# Side-chain substitutions in a minibinder against an Acidimicrobiales anti-sigma factor

The target was an anti-sigma factor from an Acidimicrobiales bacterium, or possibly one domain of it: MSDTVELTLPIRADLVVLARFAAATIASRADFDVEEIEDLRLAVDELCISVADGSADGRLELRFQREEDEVRVECSFVAAPGAERQDGWATDPQSELSNRIVDALVDEHGQDHDGGRQRAWLRKRRAQRPL

The starting design was a 94-residue minibinder: MSEEEEELIELRKLIARLLRSYAESGGNPFNPREFVSLLKLLVMRKMEFYGISVDAVISSLRELYNASPDEVKEIIKELIEEIAEEERRRRRRR

Backbone model:
């Protein structure tokens, strides 16, 4: 059983919150408990903000995937035509902050370039429960 | 609930969650001062992105201090002091 949701969002605080809603919905379908849903929501918010890196010129492309009890989230930055992205990825304190936050909340995460775009991703699986 | 109040709740949840993770890990990989500096960066970035006032953040952090176990209270106290000092620095530079 699987679900896929794709969002394209402007980098605006009042619209980036939609990613948190999508995260909660997908986590609920993966049968996460309340704490796991909250952890995923917090992680997705961080993913979006870290990829945006304070820039307002561009958009975020997100992909949420659920396969049974595992959720994957990817976030890519797409610059506006003619705009230049700040070098947020090269800033050590911001990279350290993002890594610390996401490490506390999810099972795996990473950063890379996909098709020349800066991308961050995460994976979280529902905790195993005793039978 | 206002947008500011919603984002304060989310920020408080995140800080509390990070404090719990830090305490459970025995402070690895950061010493307490490094962790406070990272939390300050987190708070400042969220304030700017979501438009949260410094007074609202400090008030929320004082509530968190009162609700937290002793092992993290000093971290929260230092975080409040750092945010207040950073706000004073920014006012001088204007």
């Amino acid at each position: 059983m699987s679900d896929t949701v794709e969002l394209t969002l402007p980098i605006r605080a009042d619209l980036v919150v939609l990613a948190r809603f999508a995260a909660a919905t997908i986590a609920s379908r993966a049968d996460f408990d309340v704490e796991e849903i909250e952890d995923l929501r917090l992680a997705v918010d961080e993913l979006c903000i870290s990829v945006a890196d304070g820039s307002a010129d561009g958009r975020l492309e997100l992909r949420f995937q659920r396969e049974e009890d595992e959720v994957r989230v990817e976030c890519s930055f797409v610059a506006a035509p003619g705009a230049e992205r700040q070098d947020g990825w090269a800033t050590d304190p911001q990279s350290e902050l993002s890594n610390r936050i996401v490490d506390a909340l999810v099972d795996e995460h990473g950063q890379d370039h996909d098709g020349g775009r800066q991308r961050a991703w995460l994976r979280k699986r529902r905790a195993q429960r005793p039978l | 609930m206002s947008e500011e109040e919603e984002e304060l709740i989310e920020l408080r949840k995140l800080i509390a969650r990070l404090l719990r993770s830090y305490a459970e890990s025995g402070g690895n990989p950061f010493n307490p001062r490094e962790f406070v500096s990272l939390l300050k960066l987190l708070v400042m970035r969220k304030m700017e992105f979501y438009g949260i006032s410094v007074d609202a953040v400090i008030s929320s952090l004082r509530e968190l201090y009162n609700a937290s176990p002793d092992e993290v209270k000093e971290i929260i106290k230092e975080l409040i002091e750092e945010i207040a000092e950073e706000e004073r620095r920014r006012r001088r530079r204007r």

The site was mostly helical. Target residues Ala13, Val16, Ile49, Leu97, Ile101 and Leu105 offered nonpolar surface, among the acidic Glu35, Glu38, Asp39, Asp45 and Glu46 and the basic Arg20, Arg41 and Arg100. The binder met it with its first two helices and the loop between them.

All structures and outcomes here came from a structural model and remain predictions, untested by experiment. Each variant was compared with the parent, meaning the best design up to that point. Substitutions always refer to the binder.

1. Phe35Asp replaced a residue in the binder's second helix that had no steady contact with the target. Predicted affinity stayed about the same, so the starting design remained the parent. The aspartate formed a salt bridge with target Arg100, but such a pair may only repay the cost of taking its charges away from water.

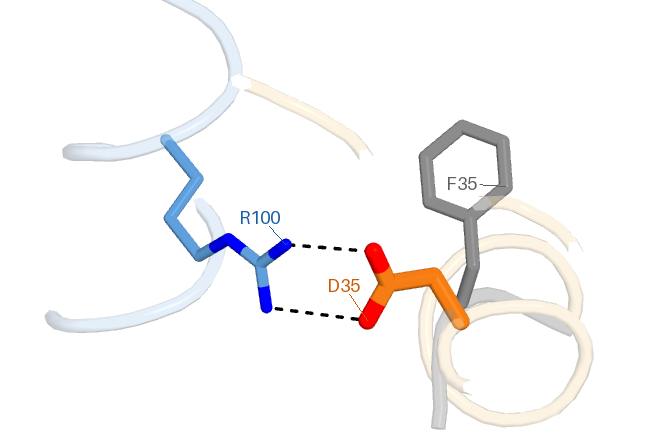
Phe35Asp near target Arg100, with the old side chain in gray, the new one in orange and target residues in blue. Each close-up shows one of several predicted models, with close polar atoms joined by dashes; the text follows the consensus of the predictions, so the two can differ.

2. Leu18Met changed a first-helix residue that rested against target Ile101. No real change in binding was predicted, and leucine stayed. Methionine touched both Ile101 and Leu105 of the target, and binder Tyr50 settled against target Asp45. The two side chains, nonpolar and similar in size, seemed interchangeable here.

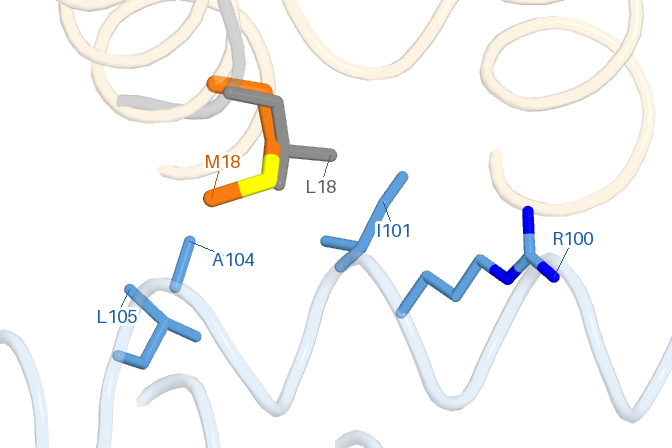
Leu18Met with target Arg100, Ile101, Ala104 and Leu105.

3. Pro29Gln altered a loop residue with no lasting hold on the target. The substitution was expected to leave affinity essentially unchanged and was not kept. Glutamine found no partner either, although binder Tyr50 again lay against target Asp45.

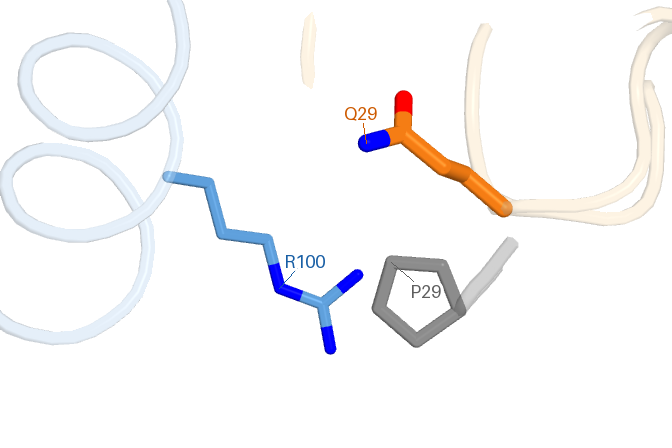
Pro29Gln near target Arg100.

4. Leu18Tyr put an aromatic ring in place of the leucine beside target Ile101. This was predicted to weaken binding, and the parent stood. Tyrosine still touched Ile101, and binder Phe49 reached target Ile11, but binder Arg45 lost its hydrogen bond to target Gln94. Since methionine had been tolerated, the larger, stiffer ring may have shifted how the binder sat.

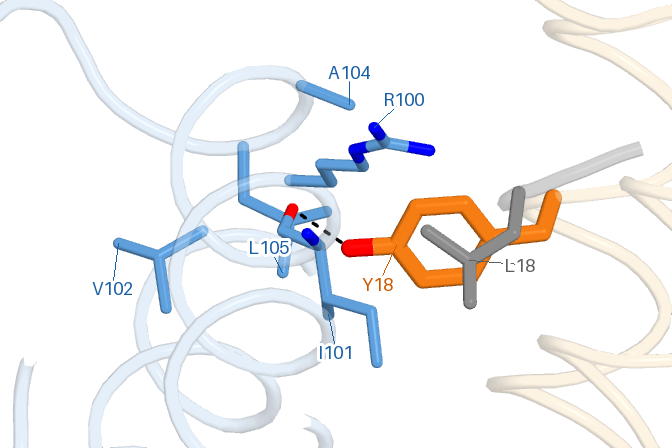
Leu18Tyr with target Arg100, Ile101, Val102, Ala104 and Leu105.

5. Phe35Tyr and Arg45Gln were made together in the second helix. Phe35 had no regular partner, whereas Arg45 paired with target Glu46, lay along Ile49 and Leu97, and hydrogen-bonded to Gln94. Predicted affinity fell, and both were discarded. Tyr35 made no steady contact. Gln45 held on to target Ile49 and Gln94 but lost the salt bridge and Leu97, a plausible cause that the double change could not isolate.

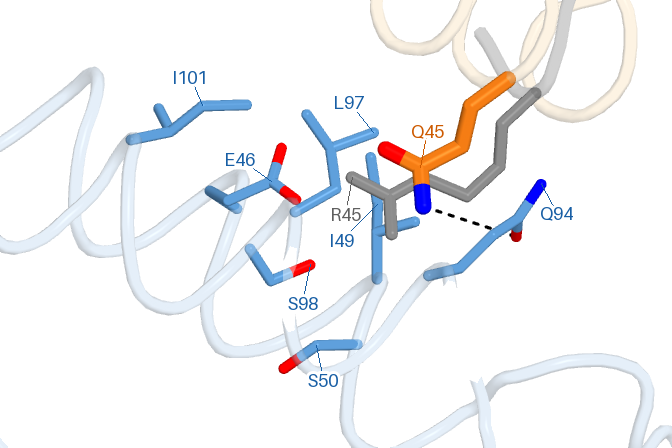
Arg45Gln with target Glu46, Ile49, Gln94 and Leu97 among the surrounding residues.

6. Arg20Tyr replaced a first-helix arginine that formed a salt bridge with target Glu35. The variant was predicted to destabilize the complex and was dropped. Tyrosine had no consistent contact with the target, so an attraction between opposite charges was apparently given up for nothing.

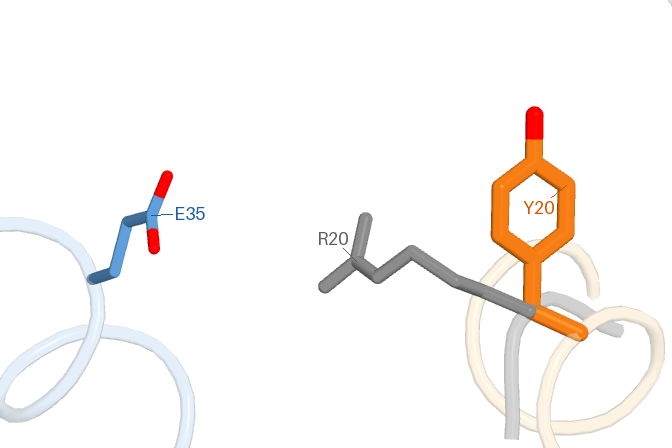
Arg20Tyr near target Glu35.

7. Phe35Ala cut the unengaged phenylalanine back to a methyl group. Predicted affinity held level, and the parent was retained. Alanine also stayed clear of the target, suggesting that the ring had contributed little to the interface.

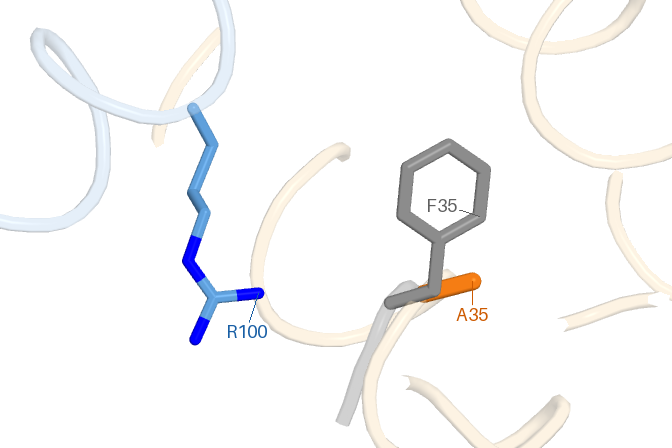
Phe35Ala near target Arg100.

8. Tyr50Thr shortened a second-helix residue that leaned on target Ala13 and Ile49 and hydrogen-bonded to target Arg20 and Asp45. It was expected to reduce affinity and was not adopted. Threonine only grazed Ala13, and binder Lys46 now lay near the like-charged target Arg20. Threonine has a hydroxyl too, but probably lacked the reach to serve either the polar or the nonpolar partners.

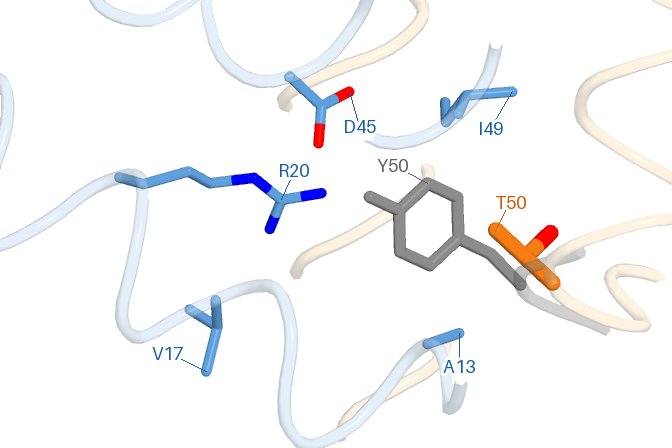
Tyr50Thr with target Ala13, Val17, Arg20, Asp45 and Ile49.

9. Glu7Ile and Phe35Glu came as a pair. Glu7, in the first helix, had a salt bridge to target Arg20, while Phe35 had no stable contact. Together they were predicted to weaken binding, so neither was kept. Ile7 hardly reached that arginine. Glu35 of the binder paired with target Arg100, which also hydrogen-bonded to the backbone of binder Leu18. Binder Arg17 and Leu42 slipped off target Leu105 and Ile101, respectively. Because aspartate at position 35 had been neutral, losing Glu7 was the likelier cause, though it was not tested alone.

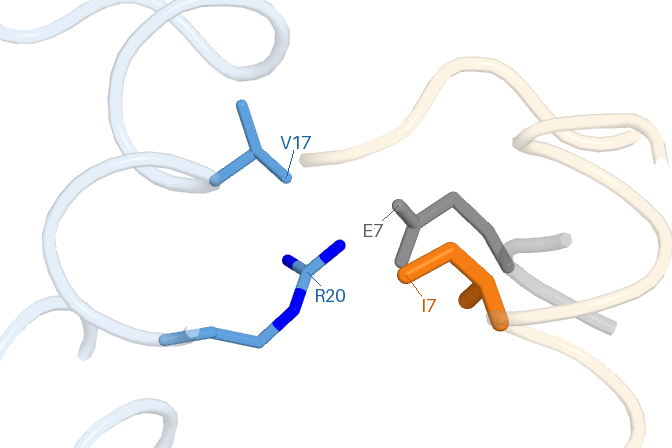
Glu7Ile with target Val17 and Arg20.

10. Leu42Ala trimmed a second-helix side chain that pressed against target Leu97 and Ile101. Predicted affinity rose, and this variant became the parent. Alanine only brushed those residues. Binder Tyr50 gained contact with target Asp45, but that had also happened in neutral variants, so the contacts did not explain the result. Perhaps leucine had crowded the interface.

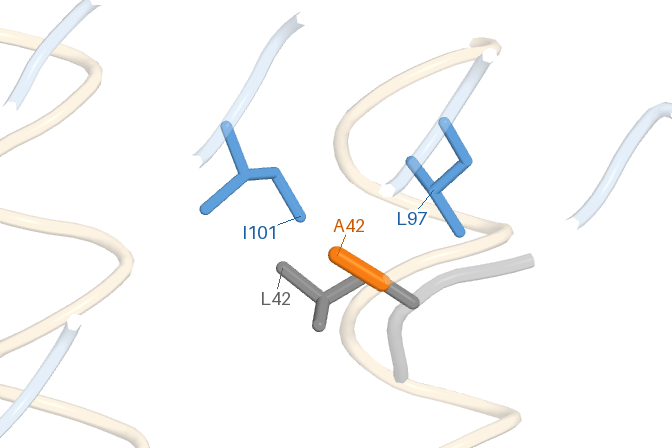
Leu42Ala with target Leu97 and Ile101.

11. Leu38Phe enlarged a residue one helical turn from the new alanine, which in this parent touched target Leu97 and Arg100. The substitution was predicted to strengthen binding and was carried forward with Leu42Ala. Phenylalanine kept both partners and added target Ile101. Its broad ring probably covered this nonpolar patch more fully, possibly using room freed at position 42.

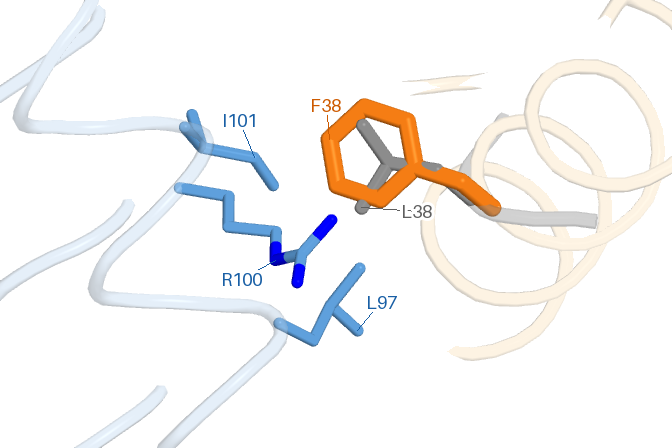
Leu38Phe with target Leu97, Arg100 and Ile101.

12. Arg17Gln and Arg45Gln exchanged an arginine in each helix. Arg17 formed a salt bridge with target Asp39, touched Leu105 and hydrogen-bonded to the backbone of Ala104. Arg45 paired with target Glu46, lay on Ile49 and Leu97, and now hydrogen-bonded to both Gln94 and Ser98. Predicted affinity fell sharply, and the pair was rejected. The glutamines kept the packing, and Gln45 hydrogen-bonded to target Glu46, but both salt bridges and the original hydrogen bonds vanished. Shorter, neutral side chains apparently could not replace the arginines, though each one's share was unclear.

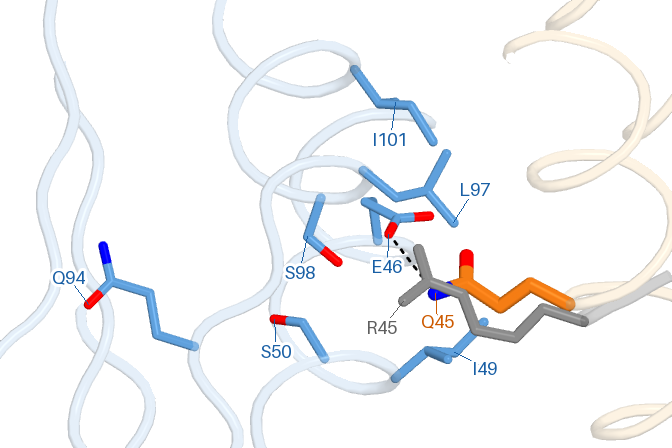
Arg45Gln with nearby target residues including Glu46, Ile49, Gln94, Leu97 and Ser98.

13. Arg45Met changed only the arginine linking target Glu46, Gln94 and Ser98. The complex was predicted to be destabilized, so arginine stayed. Methionine preserved the packing against target Ile49 and Leu97 but made none of the polar bonds. This suggested that the charged tip mattered in its own right, consistent with both variants containing Arg45Gln.

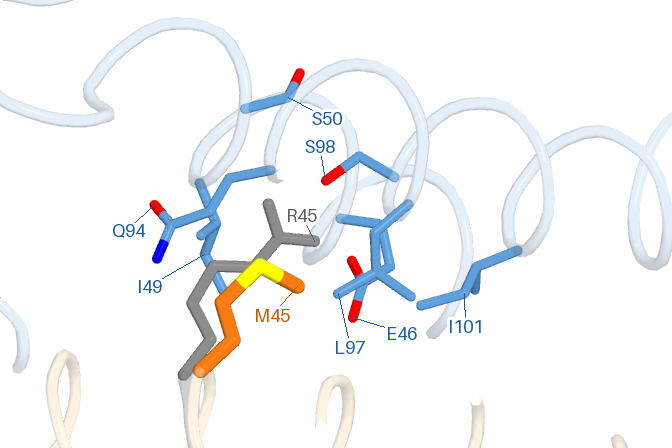
Arg45Met with target Glu46, Ile49, Ser50, Gln94, Leu97, Ser98 and Ile101.

14. Glu10Ser replaced a first-helix glutamate that paired with target Arg41 while sitting near target Glu38. The model predicted little difference in affinity, and the parent stood. Serine merely skimmed target Leu42. An attraction and a repulsion were removed together and may have cancelled.

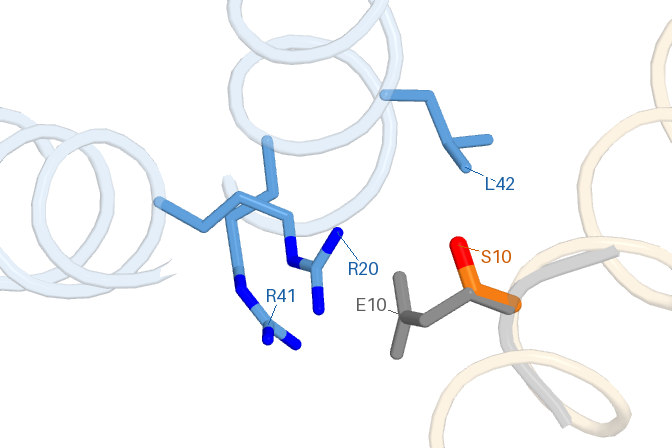
Glu10Ser with target Arg20, Arg41 and Leu42.

15. Arg17Trp placed a bulky ring system where arginine had engaged target Asp39, Ala104 and Leu105. It was expected to reduce affinity greatly and was discarded. Tryptophan rested only on Ala104, without the salt bridge or backbone hydrogen bond, and binder Lys13 no longer packed against target Glu38. The position appeared to need a slender, positive hydrogen-bond donor.

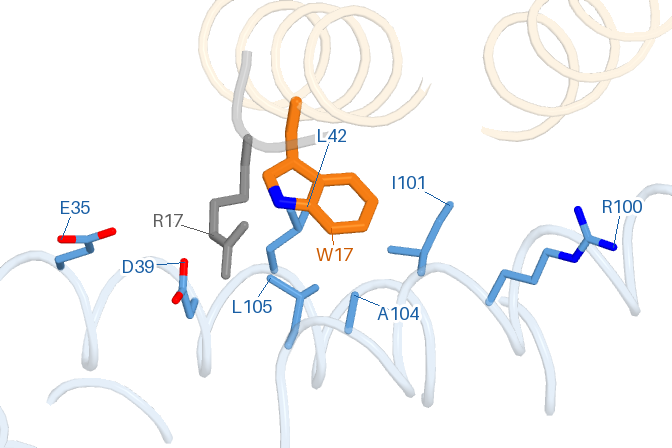
Arg17Trp with target Asp39, Ala104 and Leu105 among its neighbors.

16. Glu3Phe and Ser21His changed opposite ends of the first helix, where the old residues scarcely reached target Asp14 and Ala104, respectively. The pair was predicted to stabilize the complex, and both were kept. Phe3 lay across target Ala13, Asp14 and Val17, and His21 settled on Ala104. Binder Glu10 and Tyr50 gained packing against target Arg20 and Val17, respectively, while binder Lys13 lost its packing against target Glu38. The rings probably extended the buried surface, but neither could be credited alone.

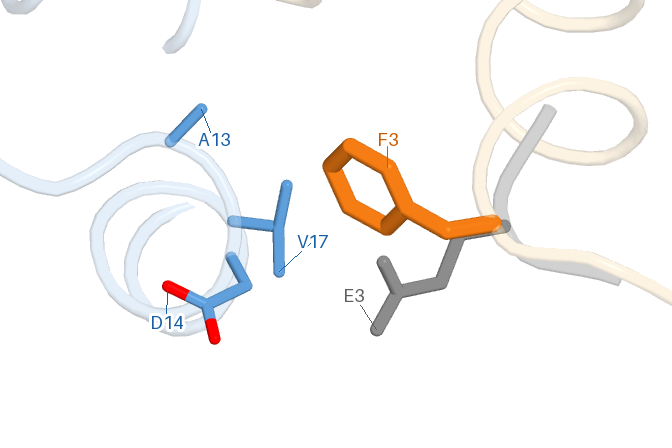
Glu3Phe with target Ala13, Asp14 and Val17.

The best design combined Glu3Phe, Ser21His, Leu38Phe and Leu42Ala. Its interface was modelled with confidence, and its predicted affinity was far above that of the starting design: MSFEEEELIELRKLIARLLRHYAESGGNPFNPREFVSFLKLAVMRKMEFYGISVDAVISSLRELYNASPDEVKEIIKELIEEIAEEERRRRRRR

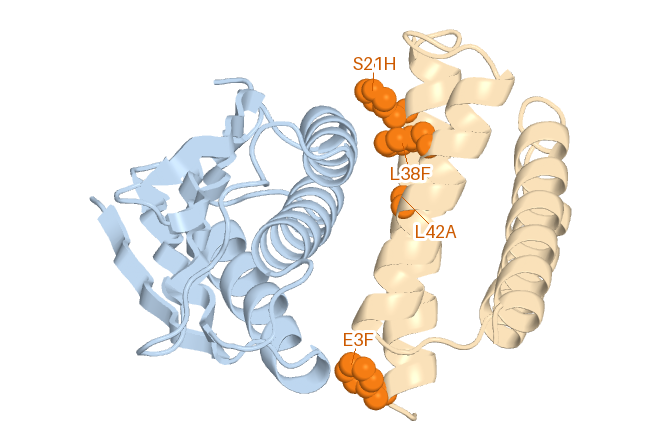
The final complex, with the target in pale blue, the binder in pale orange and side chains that differ from the start as orange spheres.

Against this target, the predictions favored a binder anchored by Arg17 at target Asp39 and the Ala104 backbone, and by Arg45 at target Glu46, Gln94 and Ser98. Binder Tyr50 supplied both a ring for packing and a hydroxyl for target Arg20 and Asp45. Binder Arg20 facing target Glu35 was worth keeping, as probably was binder Glu7 facing target Arg20.

Over target Leu97 and Ile101, the favored arrangement was a small side chain at binder position 42, phenylalanine at 38, and leucine or methionine at 18. Rings at binder positions 3 and 21 were favored as a pair, while positions 10, 29 and 35 tolerated the single substitutions tried. The predictions argued against replacing the salt-bridging arginines with neutral residues, shortening Tyr50, or placing tyrosine at position 18.